Antibody Fv variants against a LexA family protein

The target is a LexA family protein from Pseudomonadota: MTYGLTARQHHCLSSIRDHVERTGVPPSYDELCVALDVASKATVHRLIKALEERGHITRLVHHARSIALVDQAASSVNERVVA

The starting Fv, numbered sequentially along its heavy (H:) and light (L:) chains: VH: QVQLQESGPGLVKPSETLSLTCTVSGGSISSSLSKWGWIRQPPGKGLEWIGSIYLGGRTFYNPSLKSRVTISVDTSKNQFSLKMNSMTAADTAVYYCAREESTSGGGSGNYIIKYFGYWGQGTLVTVSS VL: QSALTQPPSVSGAPGQRVAISCTGSSANIGGGDYVHWYQQLPRTAPKLLIYGNSNRPSGVPDRFSGSQSGTSASLVITGLQPEDEADYFCQSFNDETGEKVFGTGTKVTVL

Modelled complex:
């Protein structure tokens, strides 16, 4: 089983990176709904949980902008491909 | 107040590429809770969504048109644009640009409601030789 | 691929009530996606009339109301006025395709 990202998870992560690059802060869940063109925050929550489990982000409890990209630039350590 | 204005040629020859620009005034195109869309209406007929663009350049297209449509944004000019290849007589329509709004909905704010809140006046594009 | 279905026309006398149906599927309205309504006066751009099934933007008279149930939505005009003669379009989102889908349009005629 691969540990890689699904297409939708990849789109979610790239949307987070783009938002941080453009604005200096992570997107809110509302902004991610708009960015991913999904209506329900439940969908975003599932994607964010999957990205957190794979080490691409962390979550700051009780923050309006609770998503944080993993500080380590060596993301290859956190993204393992198992053939 | 946000205003949108379409610009571009009113006449396009068959097989050529349509190029339209929408100029946004009274607000910034760089909103993180808005998308910018193109909608068309053939004379005497209904509305068809062509596509939308989000902050950062991410695009969303009508599947039936995707192969020949490109939407782009120029934030320095506060504009977004439509290119549509291989025009035919069936593409004769009034073309509108619009701002897709977002607001929270549902009992606890669990949903994002998205709709076209602001429309340009429209520009007629005729495909004829 | 599929538009939301609306009757081609409805009519009423001034002061009467008319209703416009908007029928979708489990992929759009039936999937919990919100329905929006646009009014298009002759030779003008569409204008937002109702958003999120039942919300009126500022400046829209309260004789316009919207509702949604199952795979369908409805726009009701009470106290019909001559200026309400226009085309009306519903719109929803197809969650499976990502498509913004408009209804086929309804012409309201004031008799």
């Amino acid at each position: 089983m691969t540990y890689g990202l699904t297409a939708r998870q990849h789109h979610c992560l790239s949307s987070i990176r783009d938002h941080v690059e453009r604005t200096g802060v992570p997107p809110s869940y509302d902004e991610l709904c708009v960015a991913l063109d999904v209506a329900s925050k439940a969908t975003v929550h599932r994607l964010i949980k999957a990205l957190e489990e794979r080490g691409h982000i962390t979550r700051l409890v009780h923050h309006a902008r609770s998503i944080a990209l993993v500080d380590q630039a060596a993301s290859s350590v956190n993204e393992r491909v198992v053939a | 107040q946000v205003q949108l204005q379409e610009s571009g040629p009113g006449l396009v020859k068959p097989s050529e590429t349509l190029s339209l620009t929408c100029t946004v005034s009274g607000g910034s195109i760089s909103s993180s809770l808005s998308k910018w869309g193109w909608i068309r209406q053939p004379p005497g007929k209904g509305l068809e969504w062509i596509g939308s663009i989000y902050l950062g350049g991410r695009t969303f297209y009508n599947p039936s048109l995707k192969s020949r449509v490109t939407i782009s944004v120029d934030t320095s000019k506060n504009q977004f644009s439509l290119k549509m290849n291989s025009m035919t007589a069936a593409d004769t329509a009034v073309y509108y640009c619009a701002r897709e709004e977002s607001t929270s909905g549902g009992g606890s704010g669990n949903y994002i409601i998205k709709y076209f809140g602001y429309w340009g006046q429209g520009t007629l594009v005729t495909v004829s030789s | 691929q599929s538009a939301l279905t609306q009757p081609p026309s409805v009519s009423g006398a001034p002061g009467q009530r008319v209703a416009i149906s908007c029928t979708g599927s489990s992929a759009n309205i039936g999937g919990g996606d919100y329905v929006h309504w646009y009014q298009q006066l002759p030779r003008t751009a569409p204008k937002l009339l109702i958003y999120g099934n039942s919300n009126r933007p500022s400046g829209v008279p309260d004789r316009f109301s919207g509702s949604q149930s199952g795979t369908s939505a409805s726009l009701v005009i009470t106290g019909l006025q001559p200026e309400d003669e226009a085309d009306y379009f519903c719109q929803s989102f197809n969650d499976e395709t990502g498509e913004k889908v408009f209804g086929t349009g309804t012409k309201v005629t004031v008799l």

All structures and binding effects here are predictions from scoring modelled interfaces, not measurements.

The first variant, G to F at position H:109, scores below the starting design. This CDR-H3 glycine hydrogen bonds through its backbone to target K41, and with phenylalanine the complex cannot be modelled reliably. The loop may need glycine's flexibility, or lack room for a ring.

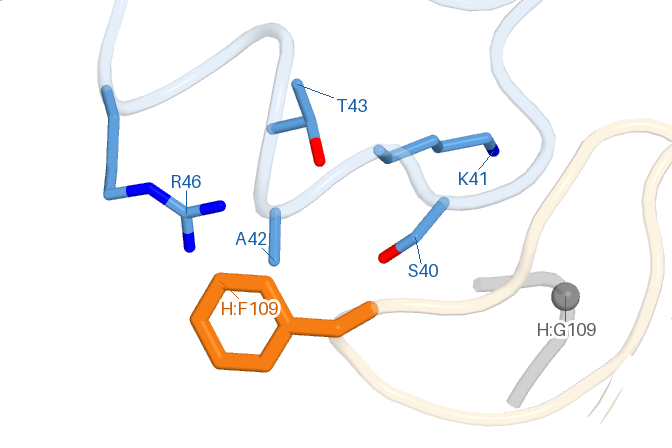
G to F at H:109, overlaid on the earlier pose near target S40, K41 and A42, with the old side chain gray, the new one orange and target residues blue. The close-ups each come from a single predicted structure, whose polar contacts are dashed; some don't hold up in repeat predictions, and the text doesn't count them.

Combining S to D at H:32, G to V at H:56, F to S at H:60 and S to T at H:102 weakens predicted binding and leaves the pose uncertain. H:S32 hydrogen bonds to target E31, which an aspartate could repel, while serine gives up the ring that H:F60 rests against target D37. The other two positions only graze the target. No single substitution can be blamed.

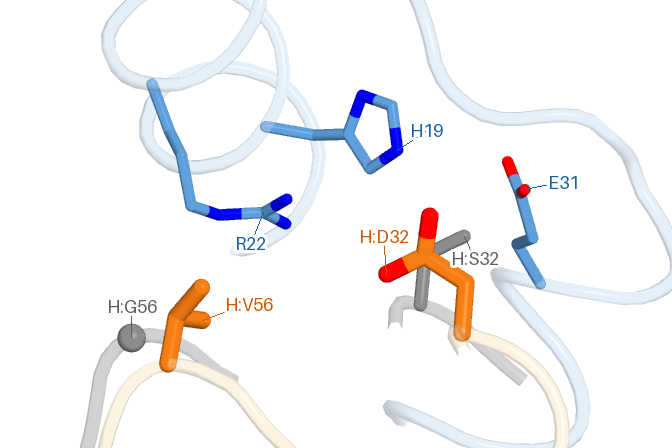
S to D at H:32 and G to V at H:56, with target H19, R22 and E31.

With G to N at H:56 and F to L at L:93, the Fv ranks lower. Originally H:G56 brushes target R22 and L:F93 lies against target D37. The variant has no dependable placement, so the contacts cannot show which change matters.

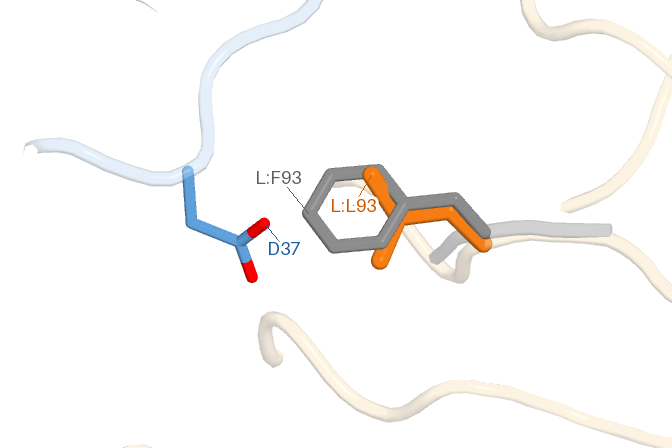
F to L at L:93, overlaid on the earlier pose beside target D37.

On its own, L to N at position H:55 scores below the starting design. The CDR-H2 leucine leans on target R22, and asparagine yields no trustworthy pose. A nonpolar side chain may suit this spot, since much of arginine's length is hydrocarbon.

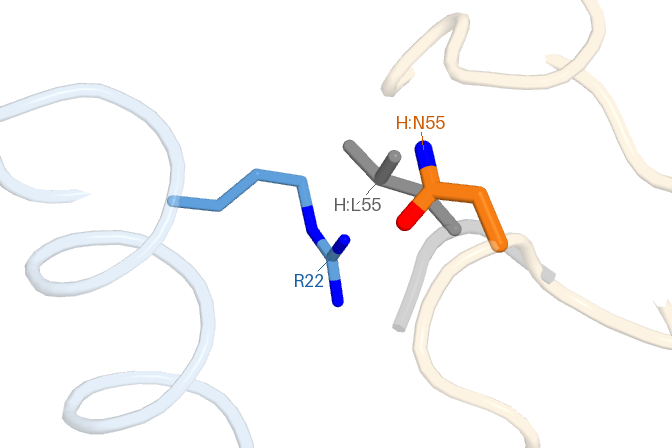
L to N at H:55, beside target R22.

Predicted binding is weaker for L to Y at H:33, K to H at H:35, G to P at H:56 and Y to N at H:111 together. In the starting design, H:L33 covers target D30 and E31, H:Y111 meets target S40, and H:K35 forms a salt bridge with target D37. Histidine, shorter and mostly neutral, would replace that lysine poorly, but the unresolved pose leaves the cause open.

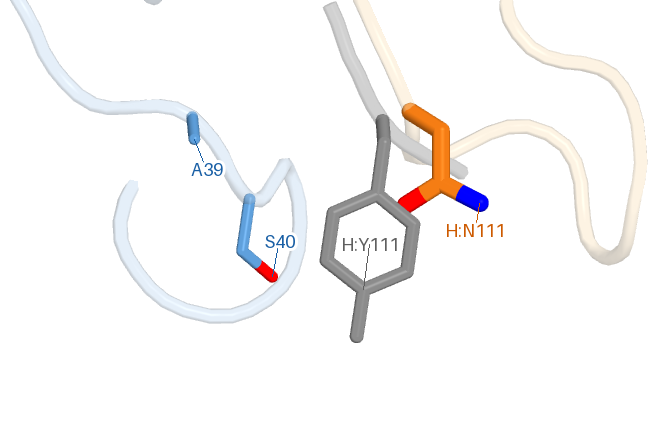
Y to N at H:111, overlaid on the earlier pose near target A39 and S40.

A variant with G to I at H:56, G to D at H:109, I to V at H:112 and G to S at L:98 ranks lower. H:I112 sits against target D30 and C33 and pairs its backbone with target A39. Valine could keep that pairing with less reach, while each replaced glycine costs flexibility. Without a reliable model, these remain possibilities.

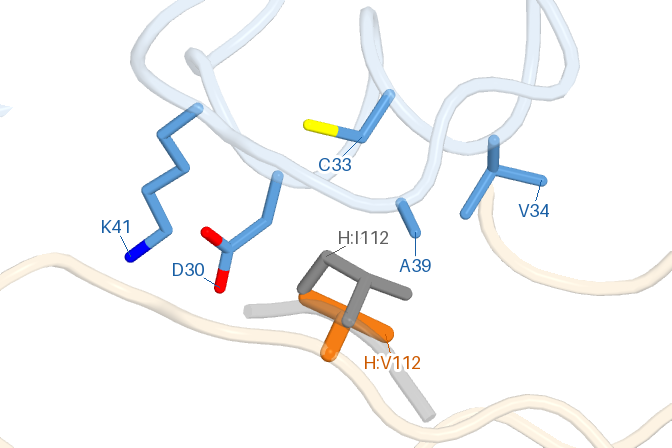
I to V at H:112, overlaid on the earlier pose among target D30, C33, V34, A39 and K41.

Pairing L to V at H:55 with G to D at L:31 scores above the starting design, and this becomes the current lead. Valine stays nonpolar but hardly reaches target R22, and L:31 has no lasting target contact before or after. The interface shifts elsewhere: H:F60 gains target H11 and L36, and H:S104 moves its hydrogen bond from target D30 to K41. Meanwhile H:Y111 leaves target S40 and H:I112 leaves target D30. The benefit may come from this resettling, though neither substitution is isolated.

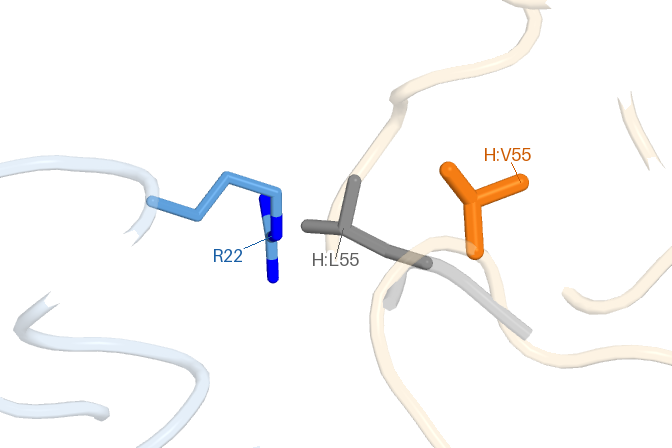
L to V at H:55, beside target R22.

D to G at position L:95 ranks far lower than the current lead. The aspartate rests against target A39, and the glycine variant cannot be placed with confidence. Losing that contact or loosening CDR-L3 might be responsible in this background.

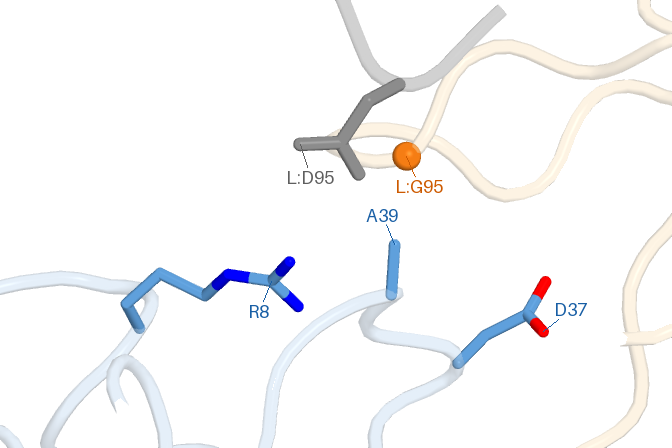
D to G at L:95, with target R8, D37 and A39.

K to R at position L:100 strengthens predicted binding and is carried forward. Both residues form a salt bridge with target D37, but arginine's flat guanidinium group may fit the carboxylate better. H:K114 now lies against D37, giving up its own salt bridge and its hydrogen bond to that residue's backbone, and H:F60 loses target L36. The geometry of the charge pairs seems to matter more than their number.

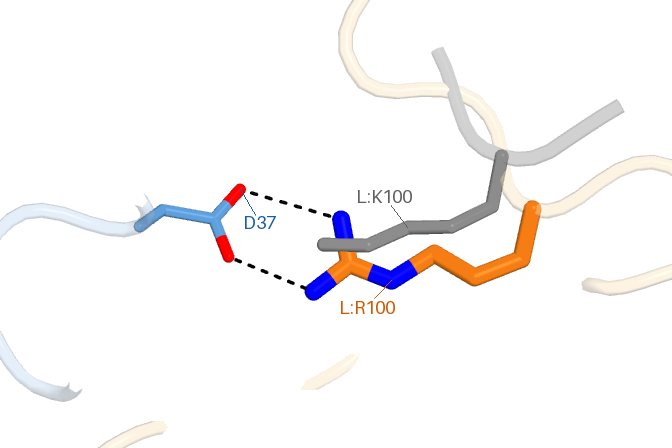
K to R at L:100, beside target D37.

Together, S to R at H:34, I to F at H:112, F to H at L:93 and D to F at L:95 score below the current lead. H:F112 keeps the backbone bond to target A39 but trades side-chain contact with target V38 and A39 for D30 and V34. L:H93 has only a faint hold on A39, L:F95 maintains contact there, and H:34 still just skims target V34. H:K114 regains its bonds to target D37, while H:G109 loses its bond to target K41. A poorer fit around A39 and K41 is a plausible cause.

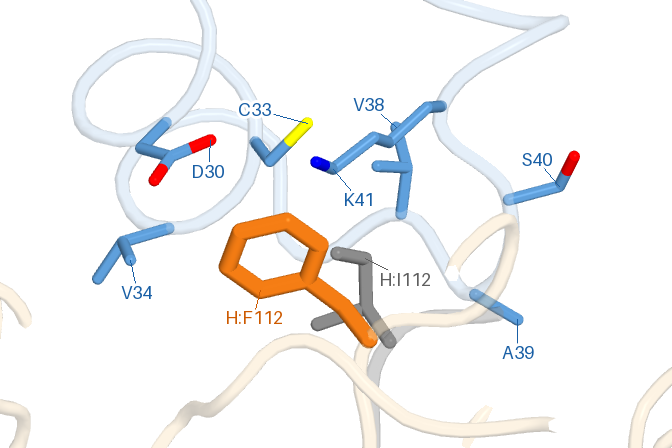
I to F at H:112, with target D30, C33, V34 and V38 through K41.

The combination of S to V at H:34, G to S at H:105, G to D at H:107 and D to G at L:95 ranks higher and becomes the current lead. The contacts do not explain why. H:34 remains marginal to target V34, neither CDR-H3 position steadily touches the target, and L:G95 gives up target A39. That same glycine was very costly alone in an earlier background, so its effect evidently depends on the surrounding sequence.

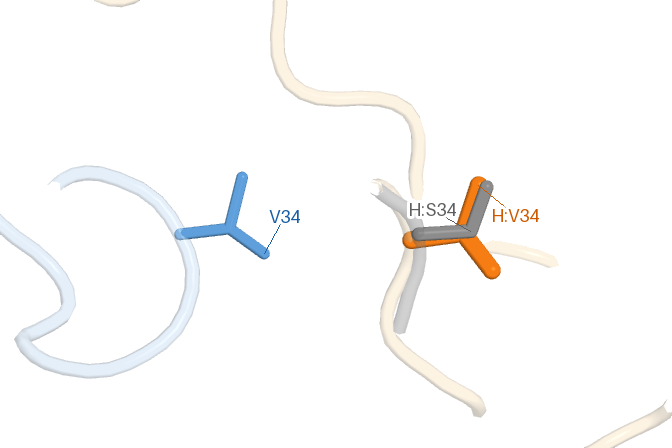
S to V at H:34, near target V34.

Predicted binding is much weaker with V to P at position H:34. The light touch on target V34 disappears, and H:I112 no longer nestles against target A39. Proline restricts the backbone and has no amide hydrogen, so it may distort CDR-H1 next to H:K35 and disturb the neighbouring CDR-H3.

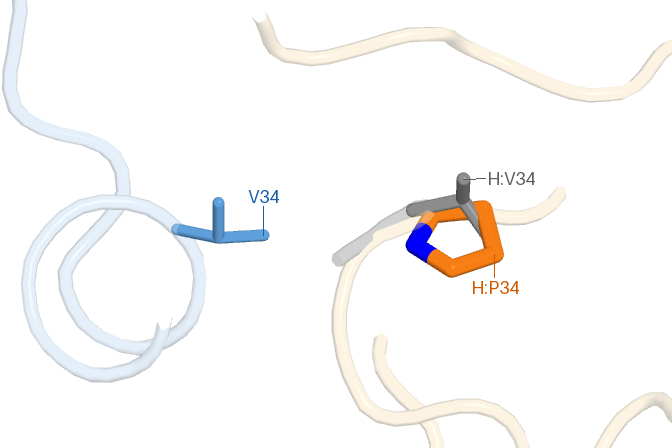
V to P at H:34, near target V34.

K to F at position H:35 scores far below the current lead, with no credible pose. The lysine lies along target V34 and D37, hydrogen bonds to the V34 backbone and pairs with the D37 carboxylate. Phenylalanine offers neither charge nor a hydrogen bond donor, which probably explains the loss.

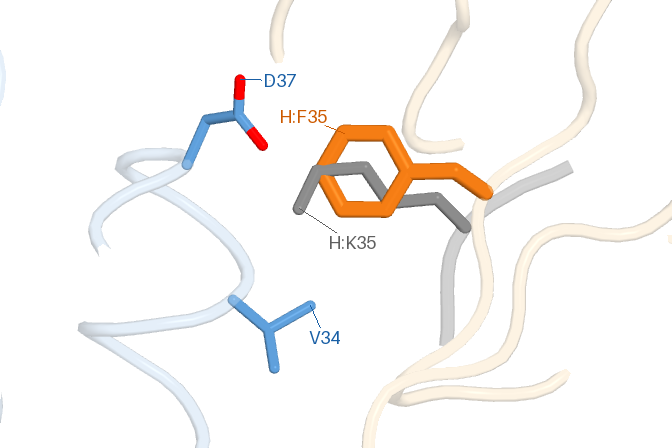
K to F at H:35, with target V34 and D37.

Changing CDR-H3 by E to L at H:100, S to K at H:102, S to G at H:104 and K to S at H:114 ranks far lower. Removing H:E100 should relieve a like charge near target D37. However, glycine lacks the hydroxyl that H:S104 offers target K41, serine is unlikely to span D37 as H:K114 does, and H:K102 adds bulk near target V34. The pose is too uncertain to separate these effects.

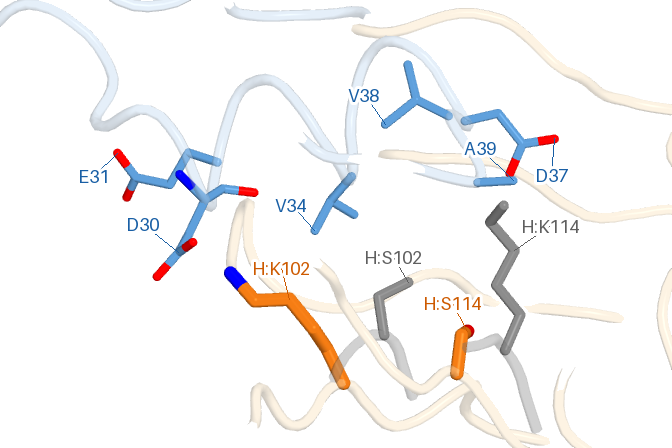
K to S at H:114 and S to K at H:102, overlaid on the earlier pose near target D30, V34, D37 and V38.

With K to P at H:35 and Y to R at H:54, predicted binding is far weaker and the placement unreliable. Proline removes the charge facing target D37, as phenylalanine did. Arginine also replaces a ring that covers the nonpolar target V34 and A35, though its share of the loss is unknown.

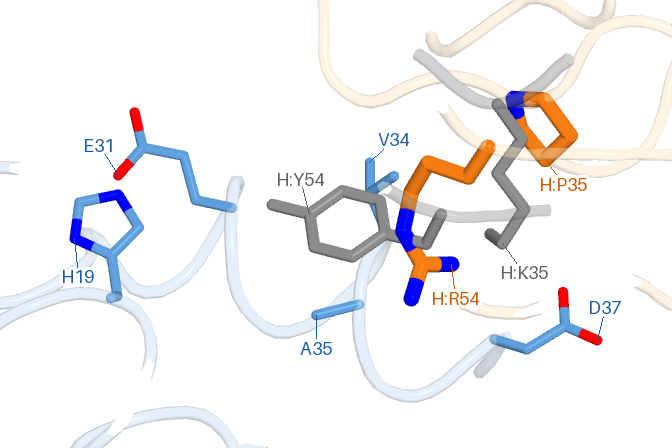
Y to R at H:54 and K to P at H:35, with target V34, A35 and D37.

A variant carrying S to E at H:30, S to R at H:32, V to S at H:55 and G to I at H:109 scores far below the current lead. H:R32 touches target H19 and E31 but lacks serine's hydrogen bond, and H:30 and H:55 lose their slight contact with target R22. Both H:109 and H:S104 release target K41, and L:F93 leaves target A39. This fits the earlier suggestion that H:109 needs glycine, although any of the substitutions could contribute.

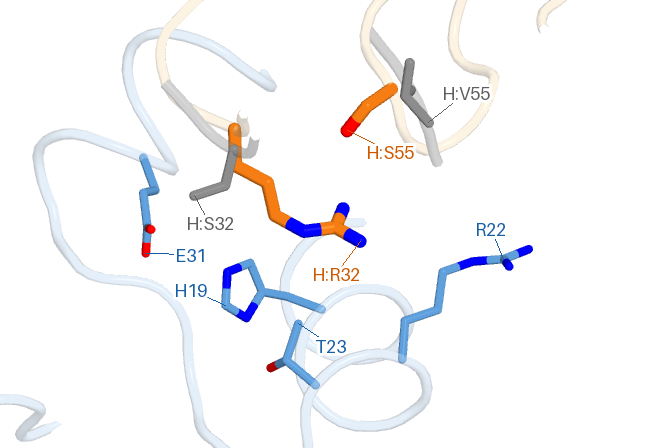
S to R at H:32 and V to S at H:55, with target H19, R22, T23 and E31.

The best design carries H:V34, H:V55, H:S105, H:D107, L:D31, L:G95 and L:R100. It ranks far higher than the start, and its interface is confidently modelled: VH: QVQLQESGPGLVKPSETLSLTCTVSGGSISSSLVKWGWIRQPPGKGLEWIGSIYVGGRTFYNPSLKSRVTISVDTSKNQFSLKMNSMTAADTAVYYCAREESTSSGDSGNYIIKYFGYWGQGTLVTVSS VL: QSALTQPPSVSGAPGQRVAISCTGSSANIGDGDYVHWYQQLPRTAPKLLIYGNSNRPSGVPDRFSGSQSGTSASLVITGLQPEDEADYFCQSFNGETGERVFGTGTKVTVL

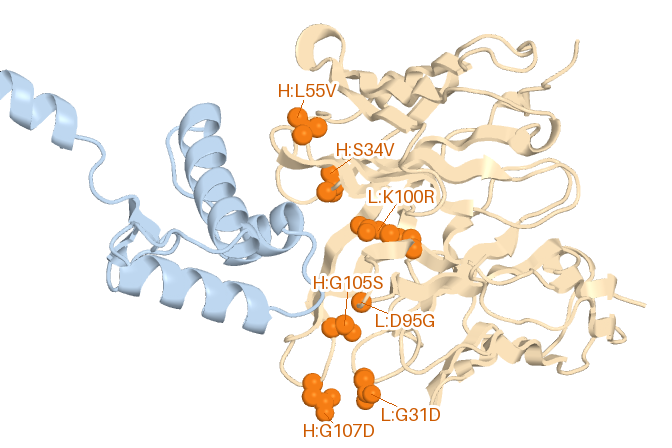
The final complex, with the target pale blue, the Fv pale orange and side chains that differ from the start as orange spheres.

Against this target, the predictions favor positive charge around D37, supplied by H:K35 and L:R100, with H:K114 alongside. They also favor a CDR-H3 that follows the target's A39 to K41 segment, with glycine at H:109, backbone hydrogen bonds from H:G109, H:N110 and H:I112, and a hydroxyl at H:104. Isoleucine at H:112 and phenylalanine at L:93 provide nonpolar cover for target A39.

On the helices, the model retains H:Y54 over target V34 and A35, H:S32 and H:L33 at target E31, and H:R58 and H:F60 at target H11, though none was changed alone. H:55 appears to prefer a nonpolar side chain.

Single substitutions argue against phenylalanine at H:35 or H:109, proline at H:34 and asparagine at H:55. Every variant replacing H:G56 also ranks lower, but always with other changes present. Glycine at L:95 warrants caution, since it is tolerated here only in combination.